The target is a putative group 2 glycosyl transferase from Aeromonas.

Target sequence: MKVSIITATYNSAATIERCLSSVAKQTAISQIEHIIIDGRSSDQTLTLVSTFPHIAKVVSEADNGVYDAFNKGLAAATGEIIYYLSSDDHLCDADVIYDILAEFVKDDSLDYLAARVIIKDPATNAEWILHGNELRNGEQEFSHPHHQGFFMKRALLQEYGGFPRSFNIAADSYIMLKTILFKRGDFSDRTVAHFYLGGLSSNIENYNLINRETRIIYELLDLERVNQQDVALALANKNMTLLKRLFHSYLEKEQDVSVLKGRRIGIFGTGIMANIIYMLLEKSGIVTDFFITSLGSDSTFNGRQVWSLHDFPSNVDILFNSVEGEHGDEIVLKLQHKAPVARIIKWHEIYE

Starting minibinder: MSKDFIKILNSIADPVLKALEDDIELRKKILKNSGDFTKEELKGVKKFAKKQSEKYKKLKELRENNEFSMEKVDLVEEVARYLFLGQ

Computed backbone of the complex, before any changes:
């Protein structure tokens, strides 16, 4: 039984050697067809690739994104099993492929095997294991397996027609989820690869793209969404609900602000909540004297100076904190330290 | 005062409108490349593509009106919940 390992590359000179070396060291090397699909690299990538004699095929030509390259690799592949190893990543040890192929030999009815991946954060040197989980309620640590741990029958991926090129970043999630839902496979305790963070997934634009593509993948597969809440999305929804409540208060109620009259007032923050607090005070005839952020700003906000946490005037009577959660609680402590006699009002206390 | 509330609402609505536009473009791309998917998979995408286009048109029309209203807030929230929270 043989596996085709597909490695797509583009200007990968910094990482390609450890990727290729990890395949070259495999005890099952005679069962590996390693195929390099290069997107017309202009750095040392191809030179480094040429130093590895285990590589069965190299194709170098311009491509139309990562899934175009993956589909070129599929077309070149002849192994019974197919696996995609990123040029940024590498196999964990010399026996990974031997152990994986042994599982397919043991049970030739397996269409796929989802194994464990070690996630590495190069910025902190932290690492942890990402487990492959079944799509079942109440049992999984993760919503679906990682592609660097996913092995499948090549004939099945060909039957699908490869990776849909409509997606920019999540077509691998579509293939894995479709396969898990409708085909026979298993989840393995074997750790198989190191996956390095900091690439595409750390970019906020790519995060939004991942979420959009994943949502549509769930629709294509008629899946209810697995928990996809994050702190940023939850806060955005909470801010909209709060805007509705504040607008009702603004239109329908006079606020009793007698305690605020004649006071020197600061607001921590310059975001949406800070601006809403400012507008409520303005409606009631209450002047905001300044704003505060962690670092301050040379620019004004609503015509007021924006001080740093270090530099703001400590002779302030009232400080509104527009930030909540643990970060908001940390800010309260810093405000109290610099202005110990100020009354600090949390944004949610405006309604109380 | 009303002017200040509409300014804040628009600062939230503009990113939501852009995200909805991008969602519609991806759905169009999927439908144009229909051979990559089964007929059953495409049924859901077609249904939601029509709904998303209607929401985009309505949100864009409301965005061009400079009057604040709870109808605008509710629509922006509905679209944001769908796009970001899966609801």
């Amino acid at each position: 039984m043989k596996v085709s390992i597909i490695t797509a590359t583009y200007n990968s000179a910094a990482t390609i050697e450890r990727c290729l070396s990890s395949v070259a060291k495999q005890t099952a090397i005679s069962q590996i067809e390693h195929i390099i699909i290069d997107g017309r690299s202009s750095d040392q990538t191809l030179t480094l690739v040429s130093t590895f004699p285990h590589i069965a095929k190299v194709v170098s030509e311009a491509d139309n994104g990562v899934y175009d390259a993956f589909n070129k690799g599929l077309a070149a592949a002849t192994g019974e099993i197919i696996y995609y190893l990123s040029s940024d990543d590498h196999l964990c040890d010399a026996d990974v492929i031997y152990d994986i192929l042994a599982e397919f030999v043991k049970d030739d009815s397996l269409d796929y095997l989802a194994a464990r991946v070690i996630i590495k954060d190069p910025a902190t040197n932290a690492e942890w294991i990402l487990h492959g989980n079944e799509l079942r309620n109440g049992e999984q640590e993760f919503s679906h397996p990682h592609h660097q741990g996913f092995f499948m029958k090549r004939a099945l991926l060909q039957e699908y027609g490869g990776f849909p090129r409509s997606f920019n970043i999540a077509a691998d999630s579509y293939i894995m989820l479709k396969t898990i839902l409708f085909k026979r496979g298993d989840f393995s305790d074997r750790t198989v690869a190191h996956f390095y963070l900091g690439g595409l997934s750390s970019n906020i634009e790519n995060y939004n793209l991942i979420n959009r593509e994943t949502r549509i993948i769930y629709e294509l597969l008629d899946l209810e969404r697995v928990n996809q809440q994050d702190v940023a999305l939850a806060l955005a929804n909470k801010n909209m609900t709060l805007l509705k409540r504040l607008f009702h208060s603004y239109l329908e109620k006079e606020q009793d602000v007698s305690v605020l009259k004649g006071r020197r007032i600061g607001i921590f923050g310059t975001g949406i909540m800070a601006n809403i607090i400012y507008m409520l005070l303005e409606k009631s005839g209450i002047v905001t004297d300044f704003f505060i952020t962690s670092l301050g700003s040379d620019s004004t906000f609503n015509g007021r100076q924006v001080w740093s946490l270090h530099d703001f005037p400590s002779n302030v009577d009232i400080l509104f904190n527009s930030v909540e959660g643990e970060h908001g609680d940390e800010i309260v402590l810093k405000l109290q330290h610099k202005a110990p006699v100020a009354r600090i009002i949390k944004w949610h206390e405006i309604y109380e | 005062m009303s002017k200040d509330f509409i300014k804040i609402l628009n600062s939230i609505a503009d990113p939501v409108l852009k995200a909805l536009e991008d969602d519609i473009e991806l759905r169009k791309k999927i439908l144009k490349n229909s051979g990559d998917f089964t007929k059953e998979e495409l049924k859901g995408v077609k249904k939601f593509a029509k709904k998303q286009s209607e929401k985009y048109k309505k949100l864009k029309e409301l965005r061009e009106n400079n009057e604040f209203s709870m109808e605008k807030v509710d629509l922006v929230e509905e679209v944001a919940r769908y796009l970001f929270l899966g609801q």

Every structure and binding outcome here is a computed prediction, not a measurement.

Q: The binder's M1 grazes target M279 and E282, while its E41, in helix 2, hydrogen-bonds to target Y174, pairs with K178 and rests against L220. Would M1W with E41F be a step backward?

A: Yes, predicted binding worsens sharply, and the starting design stays. The variant cannot be placed reliably. Phenylalanine can form neither the hydrogen bond nor the salt bridge, a plausible cause, though M1W may contribute.

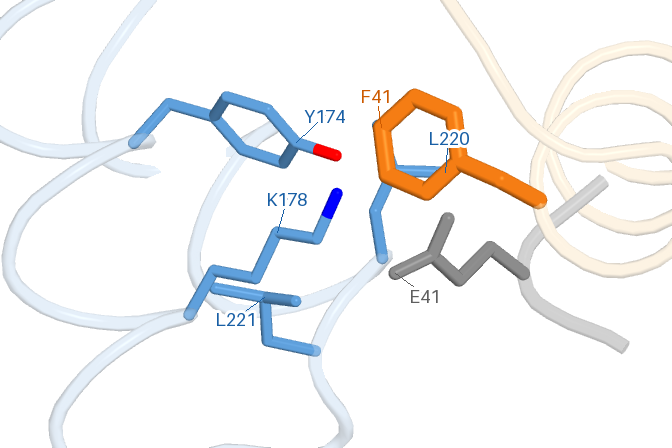
E41F beside target Y174, K178, L220 and L221, with the old side chain gray, the new one orange and target residues blue. Throughout, dashed lines are the polar contacts of just the one model drawn; a bond that most other predictions lack is treated as absent in the text.

Q: Binder F48, in helix 2, lies against target E219, and R81, in helix 3, has no steady partner. With F48Y and R81K, would the binder hold on more firmly?

A: No, about as firmly as before in the prediction, so neither swap is kept. Y48 still meets target E219, and K81 touches N237. Both swaps preserve side-chain character, which may explain the small effect.

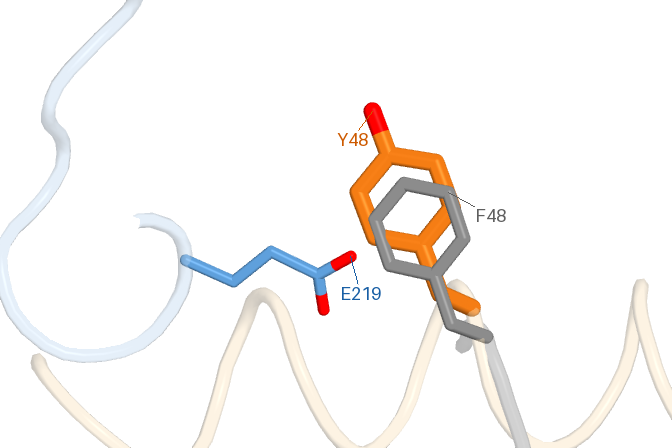
F48Y beside target E219.

Q: Binder L26, in helix 1, sits against target R212, E213 and I216, and M70, in helix 3, against F247. Would L26Q with M70H help or hurt?

A: Help, by prediction, and this becomes the best design so far. Q26 hydrogen-bonds to target R212, E213 and the S166 backbone while still touching I216, so an amide seems to suit this largely polar pocket. H70 has no steady contact. The binder also shifts, bringing its L9 and V76 onto target F247 and losing two salt bridges, so neither swap earns sole credit.

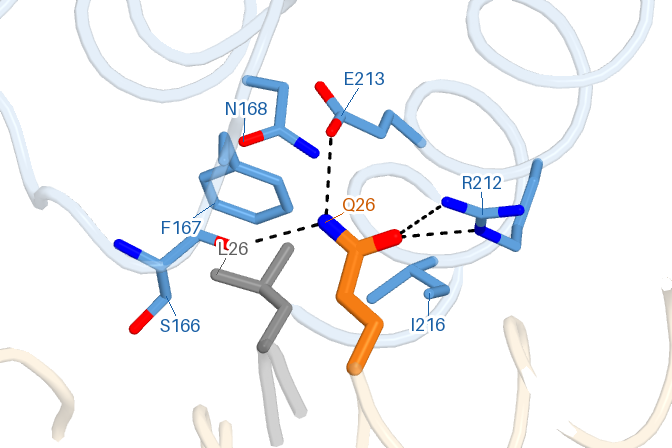
L26Q among target S166, F167, N168, R212, E213 and I216.

Q: Binder E41 holds target Y174 and K178, and F84, in helix 3, contacts A236, N239, M240 and E324. Briefly: E41I with F84L, and binding?

A: They are predicted to impair it greatly, and both are dropped. No dependable complex emerges. Again a hydrophobic residue removes the polar bonds at binder position 41, though the smaller L84 could also matter.

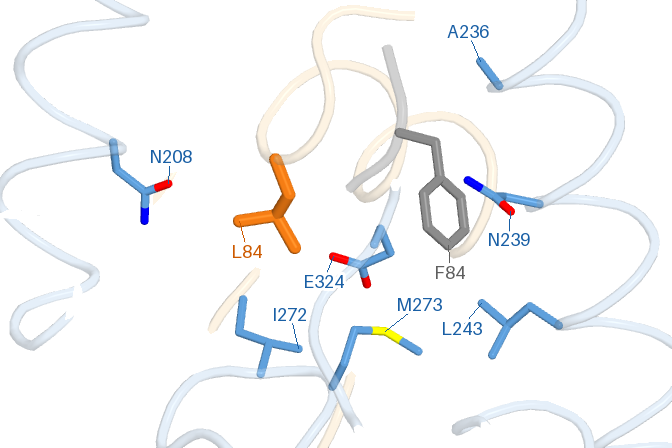
F84L, with the variant laid onto the earlier pose, near target A236, N239, L243 and E324.

Q: Binder F37, in a loop, nestles among target P164, S166, F167, Y174 and L220. In helix 3, L83 touches target I272, and F84 lies by A236 and M240. Are F37M, L83F and F84Y likely to strengthen binding?

A: No, they are predicted to weaken it severely and are set aside. The binder's position becomes uncertain. Methionine may fill the aromatic pocket less well than a flat ring, but the two bulkier helix 3 residues are suspects too.

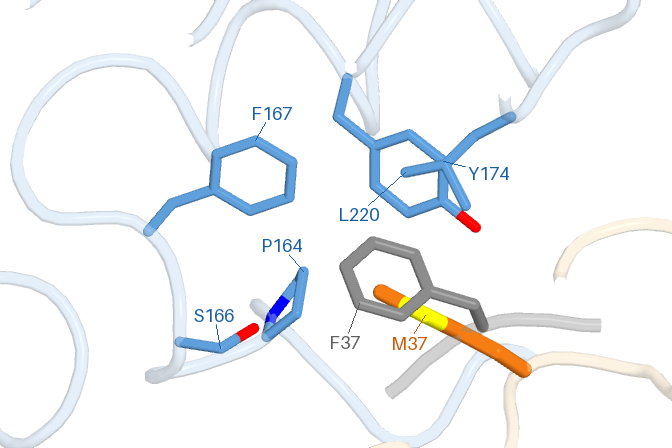
F37M among target P164, S166, F167, Y174 and L220.

Q: Binder R27, in helix 1, touches target I216 and pairs with E219, close to the like-charged R215. F37 and F84 sit as before. Does a variant with R27Q, F37Y and F84E retain, exceed or fall short of the binding of the best design so far?

A: It falls far short in the prediction and is not kept. With no trustworthy arrangement to inspect, the cause is open: a lost salt bridge, a hydroxyl in a snug pocket, or a charge on a partly greasy surface.

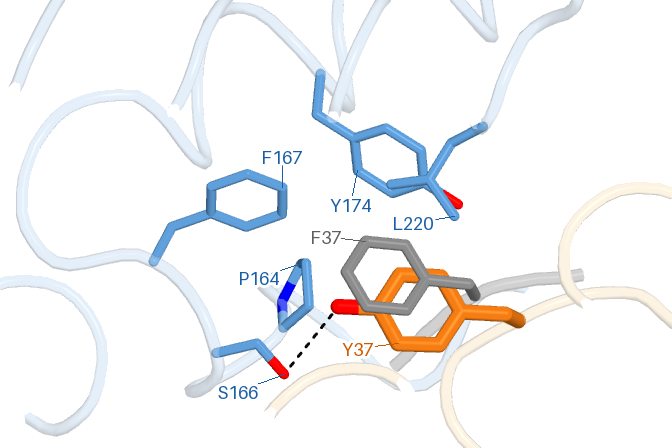
F37Y among target P164, S166, F167, Y174 and L220.

Q: Binder I30, in helix 1, lies against target F167 and I216. In helix 3, R81 brushes target M240, and L85 contacts A236 and M240. Would I30F, R81S and L85I be a step backward?

A: Yes, computed binding worsens greatly, and all three are dropped. The variant finds no convincing fit. A ring at binder position 30 may crowd its neighbours, although nothing isolates that swap.

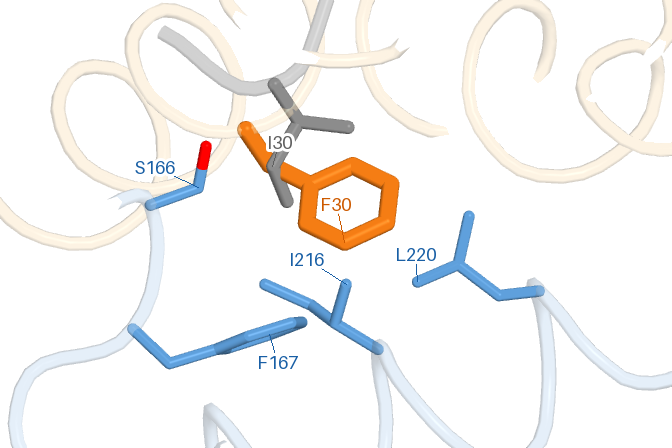
I30F, with the variant laid onto the earlier pose, near target S166, F167, I216 and L220.

Q: In helix 1, binder I12 touches target F247 and I276, and K29 skims S166. Had the binder carried I12F and K29V, would it hold more firmly?

A: Yes, more firmly by prediction, giving a new best design so far. F12 reaches target L243, F247 and I272, and V29 settles against S166. The larger ring plausibly fills the hydrophobic patch better, though either swap could be responsible. Binder D23 also regains its salt bridge to target R215, and H70 hydrogen-bonds to H248.

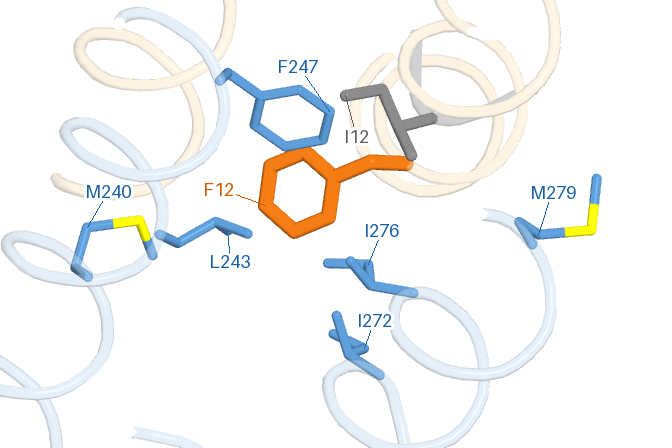
I12F among target M240, L243, F247, I272, I276 and M279.

Q: Binder F5, in helix 1, contacts target Y250, L280 and K283. In helix 2, F48 leans on target E219, and S53 has no steady partner. Would F5M, F48K and S53T help or hurt?

A: Hurt, and badly, in the prediction, so none is kept. M5 touches only target F247, K48 stays against E219, and T53 remains unengaged. Binder F12 loses target F247, and Y82 loses a hydrogen bond to R215. These scattered losses do not reveal which swap is responsible.

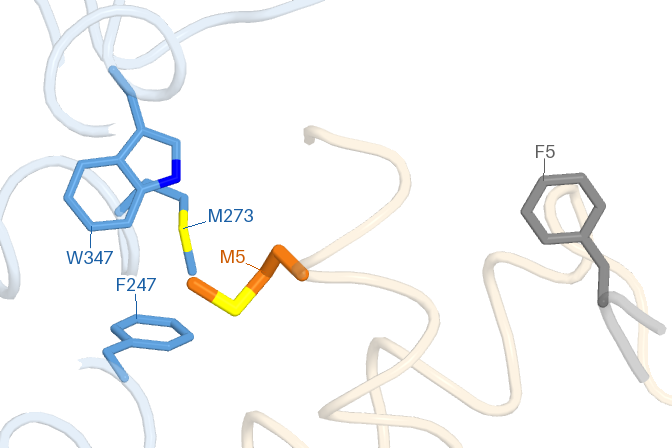
F5M, with the old binder laid onto the new pose, near target F247, M273 and W347.

Q: In helix 3, binder R81 now hydrogen-bonds to target N237 and T241 and lies along M240, while L83 makes a backbone hydrogen bond with R215. Briefly: R81M with L83Q, and binding?

A: They impair predicted binding and are not carried forward. Neither new residue keeps a steady contact. Methionine cannot replace arginine's hydrogen bonds, which probably matters in this pose, but the bond at binder position 83 disappears too.

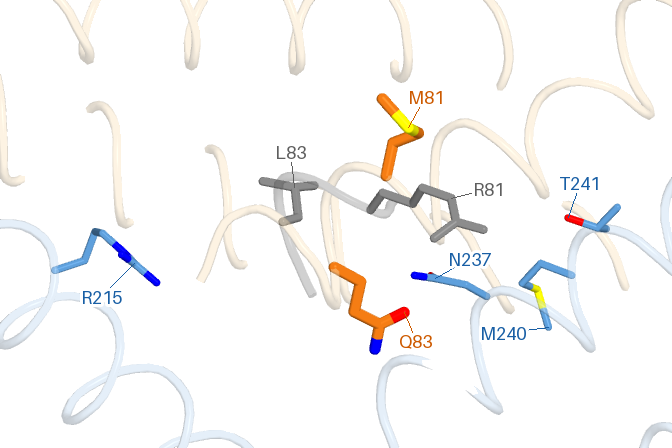
R81M and L83Q near target R215, N237, M240 and T241.

Q: Binder S2, in helix 1, has no steady contact, and F37 sits by target F167, Y174 and L220. D74, in helix 3, pairs with target K244 and hydrogen-bonds to H248. Are S2G, F37V and D74E likely to strengthen binding?

A: No, they are expected to weaken it greatly and are discarded. The complex is too uncertain to read. Valine may underfill the pocket, and a longer acid may misplace its charge. This is the third replacement of binder F37 to fare poorly, always alongside other swaps.

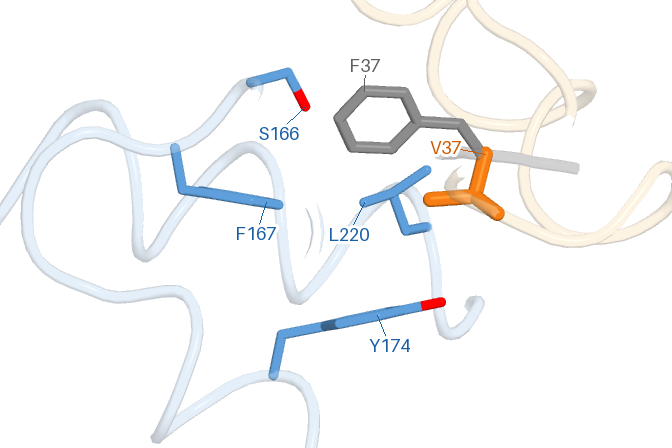
F37V among target S166, F167, Y174 and L220.

Q: Binder Q26 hydrogen-bonds to target S166 and R212. In helix 3, Y82 hydrogen-bonds to target R215 and E219, and L85 rests on L233, A236 and N237. Does a variant with Q26I, Y82R and L85M retain, exceed or fall short of current binding?

A: By prediction it falls far short, and the best design so far stands. No reliable binding mode appears. Isoleucine gives up the amide's bonds, and the binder's new R82 could repel target R215.

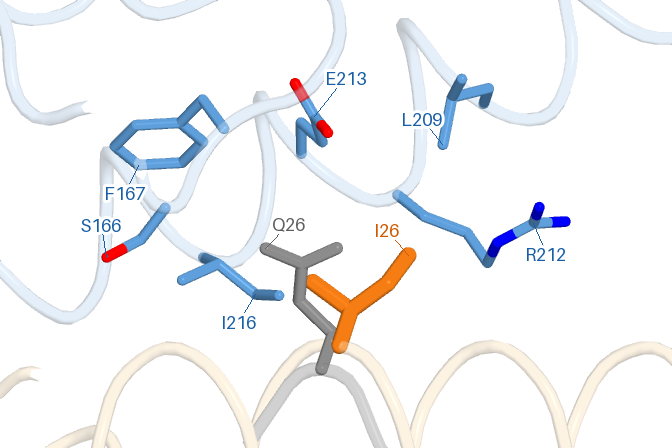
Q26I among target S166, F167, L209, R212, E213 and I216.

Q: Binder F5 contacts target Y250, L280 and K283, R27 pairs with E219 near R215, and F48 leans on E219. Would F5M, R27K and F48K be a step backward?

A: No, they are a large predicted step forward, and all three are carried on. M5 lies against target F247, Y250 and M279, and K48 against E219. K27 keeps target I216 and the E219 salt bridge without the close approach to R215. F5M and F48K fared poorly with S53T, so relieved repulsion at binder position 27 is a plausible explanation, though the absence of S53T could also count.

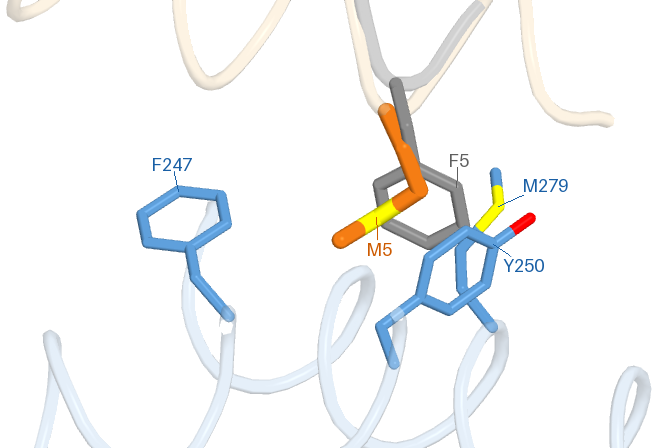
F5M, with the old binder laid onto the new pose, near target F247, Y250 and M279.

Q: Binder Q26 hydrogen-bonds to target S166, R212 and E213, and R81 to N237 and T241. With Q26N and R81F, would the binder hold more firmly?

A: No, far less firmly by prediction, so both are dropped. The variant has no dependable placement. Asparagine may be too short to span the pocket, and phenylalanine cannot make arginine's hydrogen bonds.

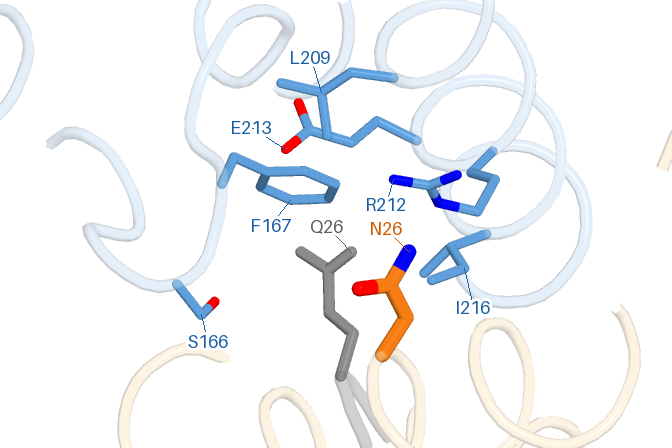
Q26N among target S166, F167, L209, R212, E213 and I216.

Q: Binder S2 only grazes target Y250, and K27 touches I216 and pairs with E219. Would S2R with K27R help or hurt?

A: Hurt, greatly, in the prediction, and neither is kept. R2 gains a backbone hydrogen bond with target Y250, and R27 keeps the salt bridge but again nears R215. Binder D22 loses target R212, and M5 loses M279. This supports the repulsion idea, although S2R may share the blame.

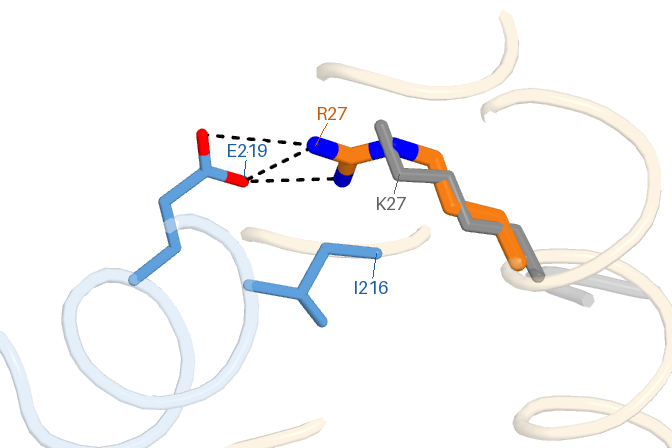
K27R beside target I216 and E219.

The best design overall carries F5M, I12F, L26Q, R27K, K29V, F48K and M70H, and is predicted to bind far better than the start.

Final sequence: MSKDMIKILNSFADPVLKALEDDIEQKKVILKNSGDFTKEELKGVKKKAKKQSEKYKKLKELRENNEFSHEKVDLVEEVARYLFLGQ

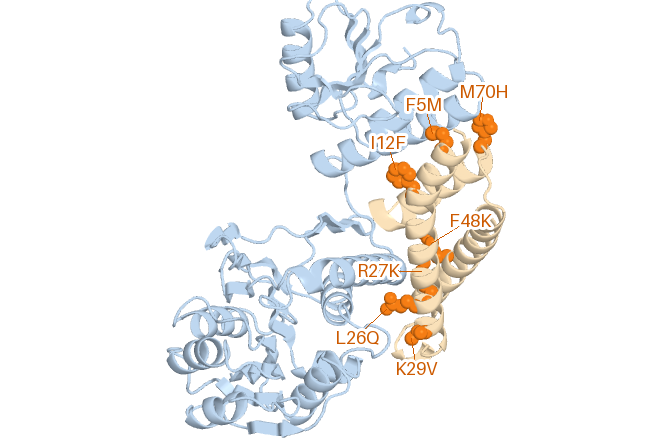
The final complex, with the target pale blue, the binder pale orange and side chains that differ from the start as orange spheres.

The predictions favor hydrophobic side chains around target F247, supplied by binder M5, I8, L9, F12 and F68, and phenylalanine at binder position 37 against target F167, Y174 and L220. Polar sites appear to need matching reach and charge. Binder Q26 links target S166, R212 and E213, while K27 pairs with target E219. Binder E41 holds target Y174 and K178, D74 and E77 pair with target K244, and R81 bonds to target N237 and T241.

The predictions disfavor hydrophobic replacements at binder positions 26, 41 and 81, a shorter amide at 26, replacing F37, and arginine close to target R215. Because every variant combines swaps, these preferences remain inferences.